# Nanobody design review: ribosomal protein bS6

Target, small ribosomal subunit protein bS6 from Spirochaeta thermophila: MTSLAISLKMVRQAEKRRKTVRTYELVCVFRSEQELYAQGKQKTVEVLSKHEAQIQKEEDMGERQLAYQIKKQTRGHYYVWVFNAKPEIISKLEHDLKYIPEVLRFLVTRVDTK

Starting nanobody (VHH): QVQLQESGGGLVQAGGSLRVSCAASGRTFRPPVMAWFRQAPGKEREFLAAMEIFGYAKYGDSVRGRFTISRDYAKNSVDLQLDGLRPEDTAVYYCAAGQDPGSIDRPGGYDYWGQGTQVTVSS

Predicted starting complex, target first:
């Protein structure tokens, strides 16, 4: 197998992996005030939709006392989405979530590693 | 339903070190808090360390500076590094998982418990 042929196979495999849909979990902590929670949740769904994330499951975990104060809040509303998306969009999704004021914290993790 | 499996317990000499591990499995969503407790015979369950999902950690007074909690989000596991072990650290070490990040140092804040792993420190 020539050096060029090996390089082309590696490039094609890298492109296939980028196009492969993976499963992710997004945990959000929203402002707990009813109107702000609703706004934060709506904006987060819009970000997921903007990046073509396919929501598989979601769970409203409710309002909880925080382990530490975040943006002067002692309570937050926890919400979880499990979604399918291409890995290449995750950094863009995280960038957009960072600027939603009603989102106190978030964490995206990949969960389909088996 | 979350299942917790502890490992890494055993016999060690005083002054030694041991690493106990707890793997979580069985459900779709990660627990917001995972923690370690211990119980010696005839004593109440004692809080050792906890870590919430975003990385904030809290330690019990008796183990501060000697024990270190870490969490592997990809494996959904939590480990406790036990350094400077003493005979009074002899106990069953329990992993716990819960939904309430505001009550991380109390057993009542945890919904799931492992079977425990024995740590024995010889003098």
């Amino acid at each position: 197998m020539t050096s060029l042929a090996i390089s082309l196979k590696m490039v094609r495999q890298a492109e296939k992996r980028r196009k492969t849909v993976r499963t992710y979990e997004l945990v959000c902590v929203f402002r707990s005030e009813q109107e702000l929670y609703a706004q934060g949740k709506q904006k987060t769904v819009e970000v997921l939709s903007k990046h073509e994330a396919q929501i598989q499951k979601e769970e409203d975990m409710g309002e909880r006392q925080l382990a530490y104060q975040i943006k002067k809040q002692t309570r937050g509303h926890y919400y979880v989405w499990v979604f399918n998306a291409k890995p290449e969009i995750i950094s863009k999704l995280e960038h957009d979530l960072k600027y939603i004021p009603e989102v106190l914290r978030f964490l995206v993790t990949r969960v389909d590693t088996k | 339903q979350v299942q917790l499996q502890e490992s890494g317990g055993g016999l060690v000499q005083a002054g030694g070190s041991l690493r106990v591990s707890c793997a979580a499995s069985g459900r779709t969503f990660r627990p917001p808090v995972m923690a370690w407790f211990r119980q010696a015979p005839g004593k109440e369950r004692e809080f050792l360390a906890a870590m919430e999902i975003f990385g904030y950690a809290k330690y019990g007074d008796s183990v501060r500076g000697r024990f270190t909690i870490s969490r592997d989000y990809a494996k959904n596991s939590v480990d406790l590094q036990l350094d400077g072990l003493r005979p009074e650290d002899t106990a069953v070490y329990y992993c716990a998982a819960g939904q309430d990040p505001g009550s991380i140092d109390r057993p009542g804040g945890y919904d799931y418990w492992g079977q425990g792993t024995q740590v024995t420190v010889s003098s």

The site spans a β-sheet face of the target, including Glu25, Val27, Val29, Met61, Tyr78, Val80 and Arg105 to Leu107, and the loop from Leu66 to Tyr68. Numbering is sequential along each chain and follows no antibody scheme.

All structures and outcomes here are computed, so every verdict on binding is a prediction, not a measurement. Substitutions are always in the nanobody, and each design is built from and compared with the incumbent, the best so far.

## 1. Positions 54 and 56

Tryptophan goes in place of Phe54 and arginine in place of Tyr56, both in CDR2. Phe54 lies against the target's Val29, Arg105, Phe106 and Leu107, and Tyr56 against its Ala67 and Tyr68. The pair is predicted to be very harmful. No reliable binding mode emerges; extra bulk and a lost aromatic contact are both plausible causes.

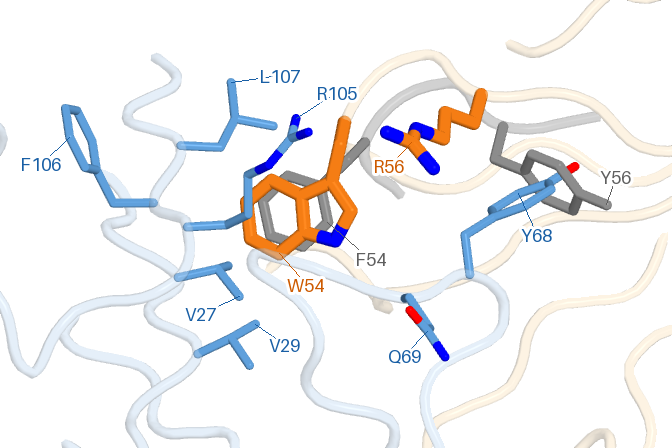
Trp54 and Arg56 near the target's Val29, Tyr68 and Phe106, with old side chains gray, new ones orange and target residues blue. Only one of the repeated predictions is pictured each time, with dashes for its possible hydrogen bonds; the text counts only contacts that most of the models share.

## 2. Positions 52 and 54

This design has aspartate in place of Glu52, which rests on the target's Tyr68, and leucine in place of Phe54. The prediction is harmful, and the placement is uncertain. Both side chains are smaller and may fall short of their partners.

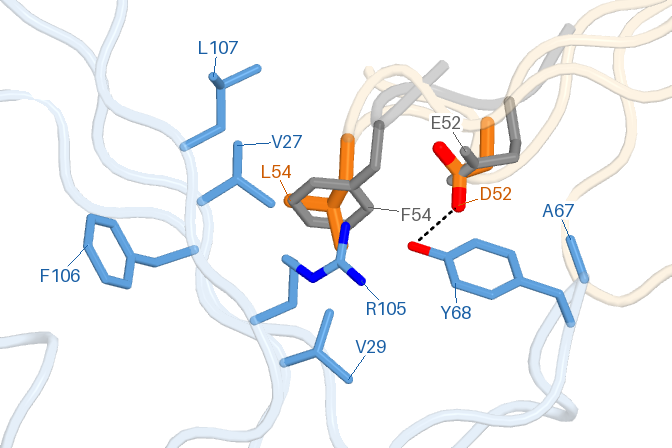
Asp52 and Leu54 with the target's Val29, Tyr68 and Phe106.

## 3. Positions 29 and 54

Tyrosine stands in place of both Phe54 and Phe29, a CDR1 residue touching the target's Glu25, Glu59 and Val80. Together they are predicted to be harmful. Without a dependable model, one can only suspect that an added hydroxyl is buried with no partner.

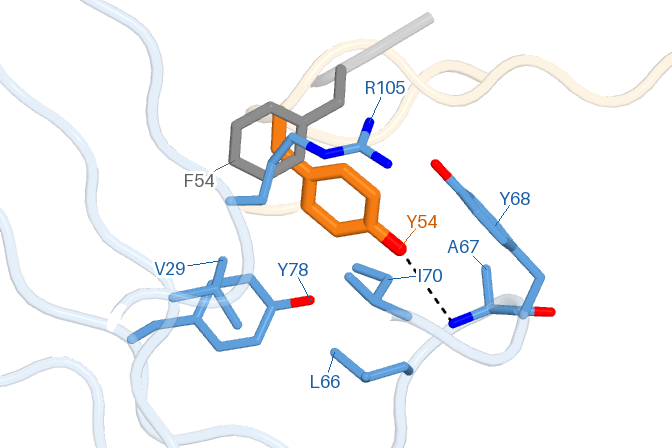
Tyr54 with the target's Val29, Tyr68 and Arg105.

## 4. Positions 56 and 101

Histidine goes in place of Tyr56, beside the target loop, and threonine in place of CDR3's Pro101, which contacts the target's Arg64 and Tyr78. This is predicted to be harmful, with no clear docking. A smaller ring may cover less surface, and losing proline may loosen CDR3.

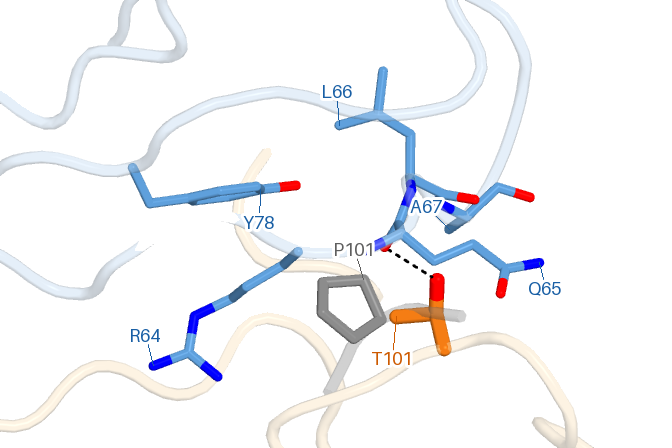
Thr101 with the target's Arg64 and Tyr78.

## 5. Positions 29 and 32

Tyrosine in place of Phe29 now comes with glycine in place of Pro32, the CDR1 residue against the target's Met61. Again the predicted effect is harmful, and the contacts are unresolved. Glycine offers methionine no side chain, though the tyrosine could equally be responsible.

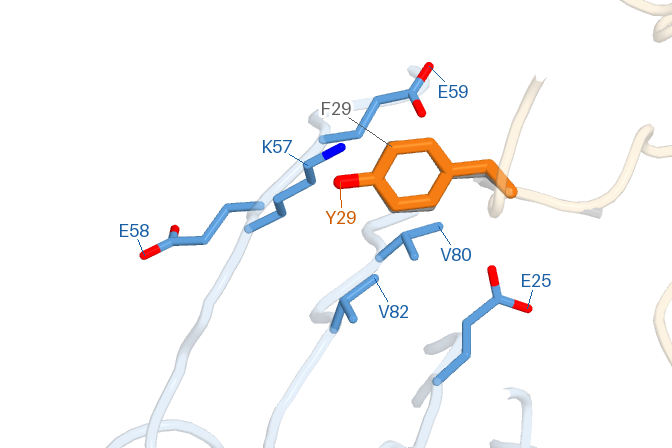
Tyr29 with the target's Glu25, Glu59 and Val80.

## 6. Positions 30 and 56

Aspartate goes in place of Arg30, and leucine in place of Tyr56. Arg30, in CDR1, forms a salt bridge and a backbone hydrogen bond with the target's Glu25, and hydrogen-bonds to its Thr109. The result is predicted to be very harmful. No trustworthy complex forms, perhaps because aspartate repels Glu25 or leucine fits the loop poorly.

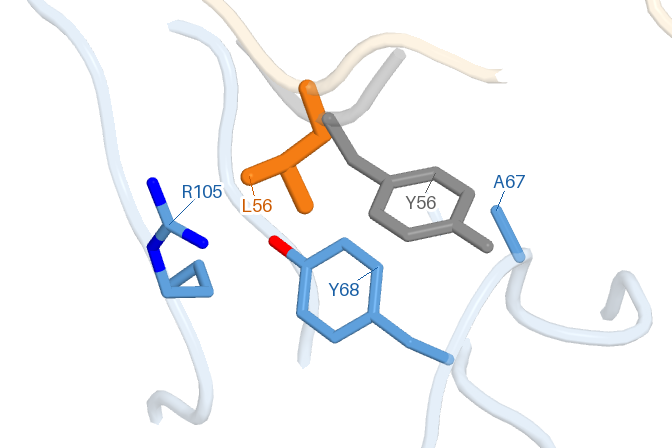
Leu56, overlaid on the incumbent's pose, with the target's Ala67 and Tyr68.

## 7. Positions 32 and 100

Here glutamate is in place of Pro32, and threonine in place of Asp100, which only grazes the target's Arg64 and Gln65. The combination is predicted to be strongly harmful, leaving the orientation undefined. A charge beside the target's nonpolar Met61 is a reasonable suspect.

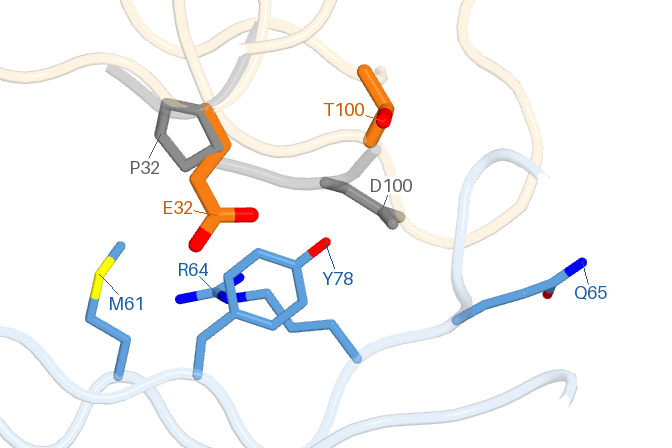
Glu32 and Thr100, overlaid on the incumbent's pose, with the target's Met61, Arg64 and Gln65.

## 8. Positions 52 and 56

Valine in place of Glu52 and serine in place of Tyr56 alter both residues that meet the target's Tyr68. A very harmful effect is predicted, with no credible placement. Such short side chains probably leave that ring uncovered.

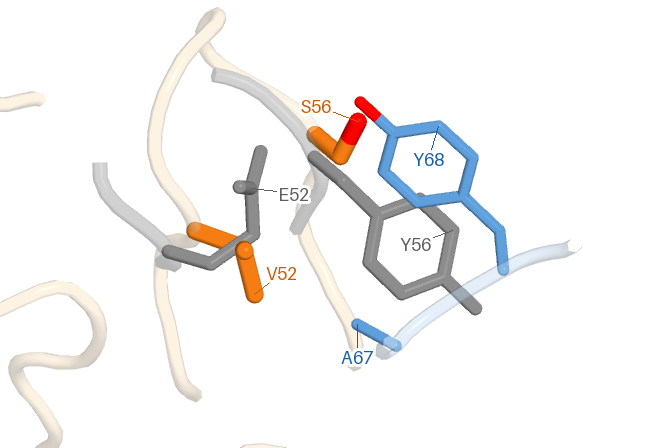
Val52 and Ser56, overlaid on the incumbent's pose, with the target's Ala67 and Tyr68.

## 9. Positions 29 and 100

Tyrosine goes in place of both Phe29, over the target's Val80, and the peripheral Asp100. The pair is predicted to be harmful, and its contacts cannot be read. Tyr29 has now accompanied a loss with different partners, which casts suspicion on it without isolating it.

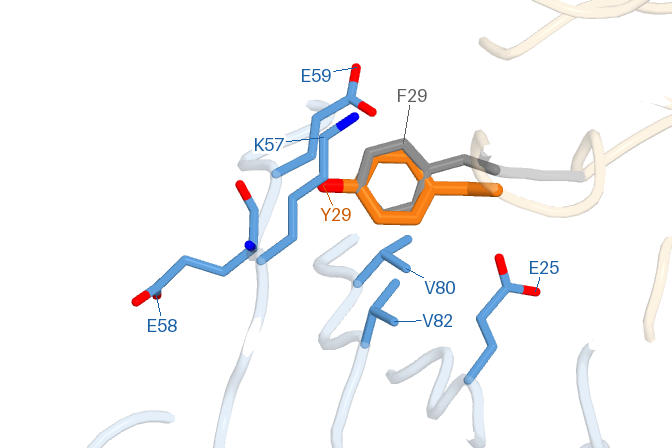
Tyr29 with the target's Lys57, Glu59 and Val80.

## 10. Positions 54 and 102

Glycine goes in place of Phe54, and glutamine in place of CDR3's Gly102, whose backbone hydrogen-bonds to that of the target's Gln65. This is predicted to be highly harmful. The complex is poorly defined, plausibly because the patch around the target's Val29 is vacated and CDR3 is constrained.

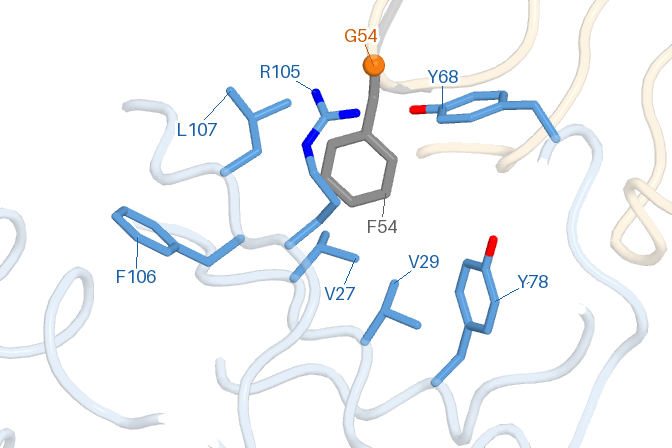
Gly54, overlaid on the incumbent's pose, with the target's Val29, Phe106 and Leu107.

## 11. Positions 99 and 101

The design carries proline in place of Gln99, which makes a backbone hydrogen bond to the target's Arg64, and glycine in place of Pro101. The predicted outcome is harmful, with no settled binding mode. Moving the rigid residue may reshape the stretch of CDR3 that follows the target's strand.

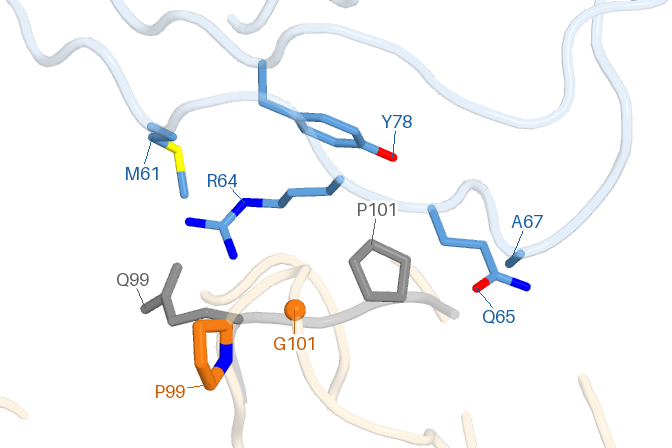
Pro99 and Gly101, overlaid on the incumbent's pose, with the target's Arg64 and Tyr78.

## 12. Positions 29 and 52

Tryptophan goes in place of Phe29, on the sheet, and leucine in place of Glu52, by the target's Tyr68. These are predicted to be very harmful. The model gives no firm placement; the larger ring may not fit, or leucine may be a poor stand-in for glutamate.

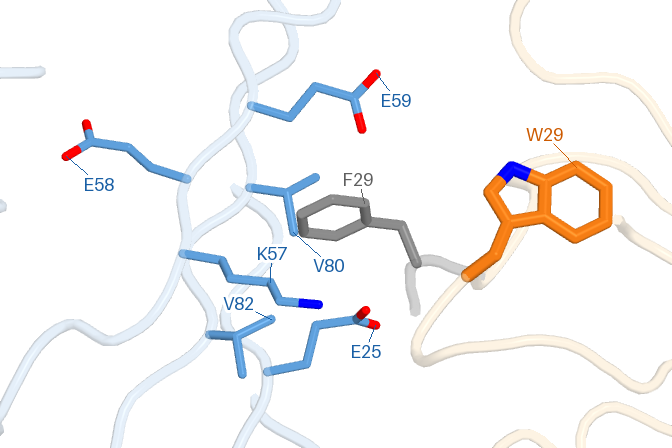
Trp29, overlaid on the incumbent's pose, with the target's Glu25, Val80 and Val82.

## 13. Positions 54 and 102

Alanine in place of Phe54 joins aspartate in place of Gly102, the backbone partner of the target's Gln65. The prediction is strongly harmful, again without reliable contacts. As in design 10, the missing ring and the added side chain cannot be told apart as causes.

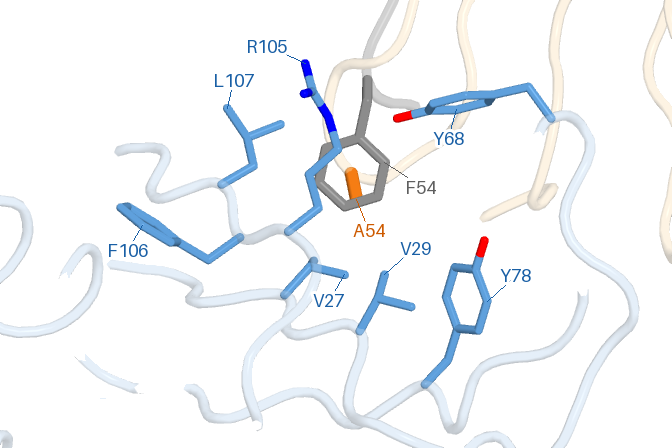
Ala54 with the target's Val29, Phe106 and Leu107.

## 14. Positions 30 and 104

Leucine goes in place of Arg30, the salt-bridge partner of the target's Glu25, and in place of CDR3's Ile104, which has no steady contact. The pair is predicted to be very helpful and becomes the incumbent.

Leu30 keeps the backbone hydrogen bond to Glu25 and nestles against it and Thr109, while Leu104 brushes the target's Ala67. The salt bridge appears dispensable, perhaps because arginine's flexibility and desolvation offset its attraction. Neither leucine can take sole credit.

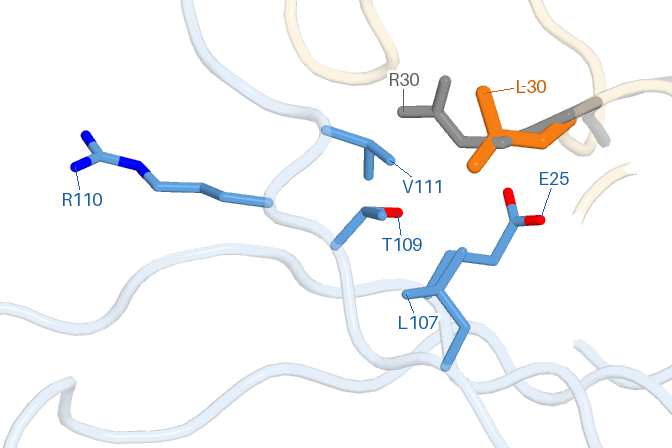
Leu30 with the target's Glu25, Leu107 and Thr109.

## 15. Positions 32 and 53

With both leucines carried forward, leucine goes in place of Pro32, against the target's Met61, and valine in place of CDR2's Ile53, against its Val27. A very helpful effect is predicted, and this design takes over as incumbent.

Leu32 reaches the target's Tyr78 as well as Met61, and Val53 still meets Val27. Fuller nonpolar packing at 32 is a likely contributor, consistent with the losses that accompanied glycine and glutamate there, although the valine may also matter.

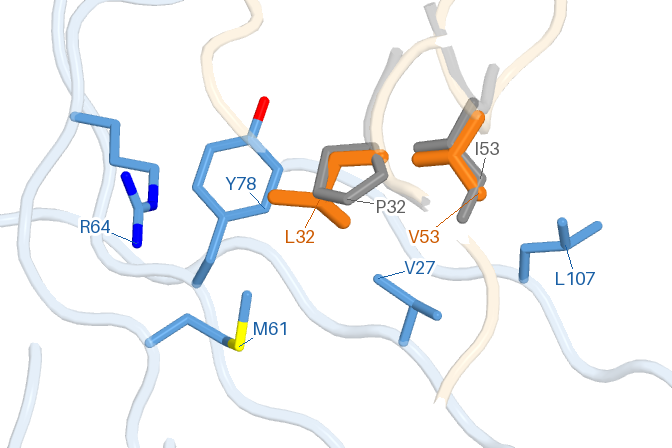
Leu32 and Val53 with the target's Val27, Met61 and Tyr78.

## 16. Positions 102 and 104

Tryptophan goes in place of Gly102, and tyrosine in place of Leu104, which in the incumbent sits against the target's Ala67. This is predicted to be harmful.

Trp102 touches the target's Gln65 but loses the backbone hydrogen bond, and Tyr104 finds no stable partner. The nanobody's Pro101 also leaves Arg64 and Tyr78, and its Tyr56 leaves Ala67. The added bulk seems to push CDR3 out of position.

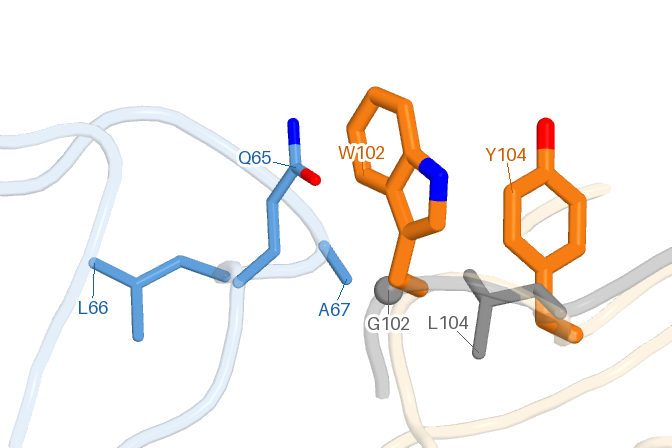
Trp102 and Tyr104 with the target's Gln65, Leu66 and Ala67.

## 17. Positions 30 and 53

Serine goes in place of Leu30, next to the target's Glu25 and Thr109, and isoleucine returns in place of Val53, on its Val27. The change is predicted to be harmless, with no real gain, so the incumbent stays.

Ser30 keeps the backbone bond and adds a hydrogen bond to Glu25, while Ile53 still touches Val27. That polar gain may balance the lost packing of residue 30 and the nanobody's Phe29 slipping off Glu25.

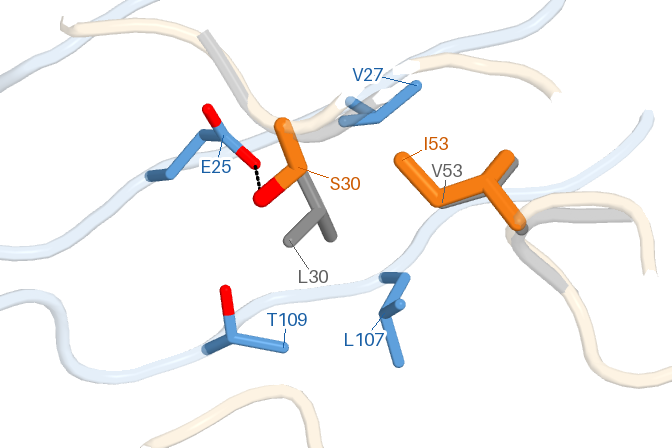
Ser30 and Ile53 with the target's Glu25, Val27 and Thr109.

## 18. Positions 30 and 102

Phenylalanine in place of Leu30 and glutamine in place of Gly102 alter residues with backbone bonds to the target's Glu25 and Gln65, respectively. The design is predicted to be harmful.

Both bonds disappear. Gln102 merely leans on Gln65, and Phe30 contacts the target's Glu25, Val27 and Val80, while the nanobody's Phe29 loses Glu25, Lys57 and Glu59. The new ring probably crowds its neighbor.

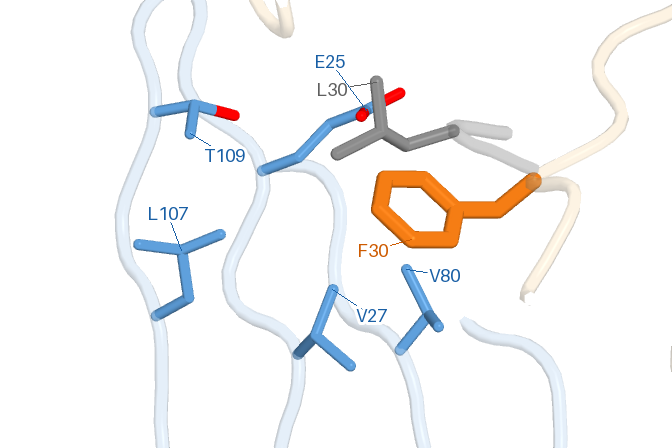
Phe30 with the target's Glu25, Val27 and Val80.

## 19. Positions 54 and 56

Serine goes in place of Phe54, which in the incumbent also makes a backbone hydrogen bond to the target's Arg105, and arginine in place of Tyr56, by its Ala67 and Tyr68. The pair is predicted to be very harmful, with no convincing complex. The gains elsewhere apparently cannot make up for losing both CDR2 rings.

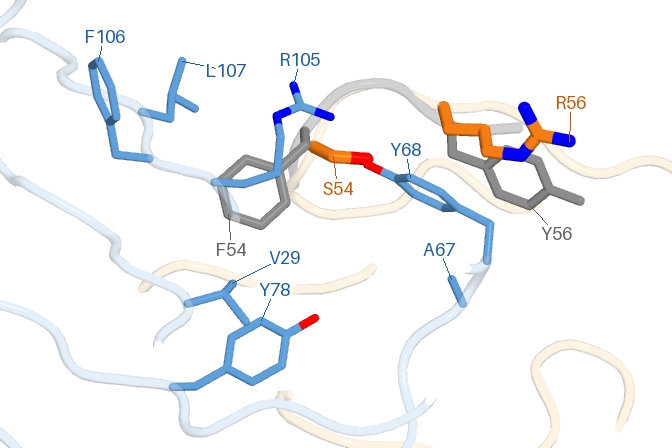
Ser54 and Arg56, overlaid on the incumbent's pose, with the target's Val29, Tyr68 and Phe106.

## The best design and what the target favors

Design 15 is the best overall: QVQLQESGGGLVQAGGSLRVSCAASGRTFLPLVMAWFRQAPGKEREFLAAMEVFGYAKYGDSVRGRFTISRDYAKNSVDLQLDGLRPEDTAVYYCAAGQDPGSLDRPGGYDYWGQGTQVTVSS

It carries Leu30, Leu32, Val53 and Leu104, and is predicted to bind far better than the start, through a confidently modeled interface. The target's Glu25 now forms a salt bridge with the nanobody's Arg27, and framework Tyr73 rests against the target's Leu107 and Thr109.

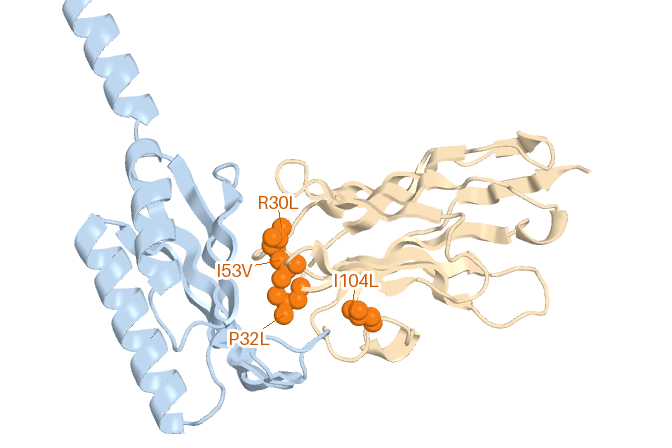
The final complex, with the target pale blue, the nanobody pale orange and side chains that differ from the start as orange spheres.

Because substitutions came in pairs, preferences at single positions are inferences. The predictions favor phenylalanine at nanobody position 29, over the target's Val80 and Val82, and at 54, against its Val29 and Arg105 to Leu107. Tyr56 and Glu52 are best kept beside the target's Ala67 and Tyr68. Every design altering one of these positions fares worse.

Medium-sized aliphatic side chains are favored around them: leucine at 32 for the target's Met61 and Tyr78, valine or isoleucine at 53 for its Val27, and leucine at 104 for its Ala67. Position 30 appears to suit an uncharged residue, leucine or serine, that preserves the backbone bond to Glu25. In CDR3, the predictions favor keeping Gln99, Pro101 and Gly102 along the target's Arg64 and Gln65.

They argue against acidic residues at 30 or 32, rings at 30 or 104, and any of the side chains tried at 102, where a new contact can come at the price of a backbone hydrogen bond.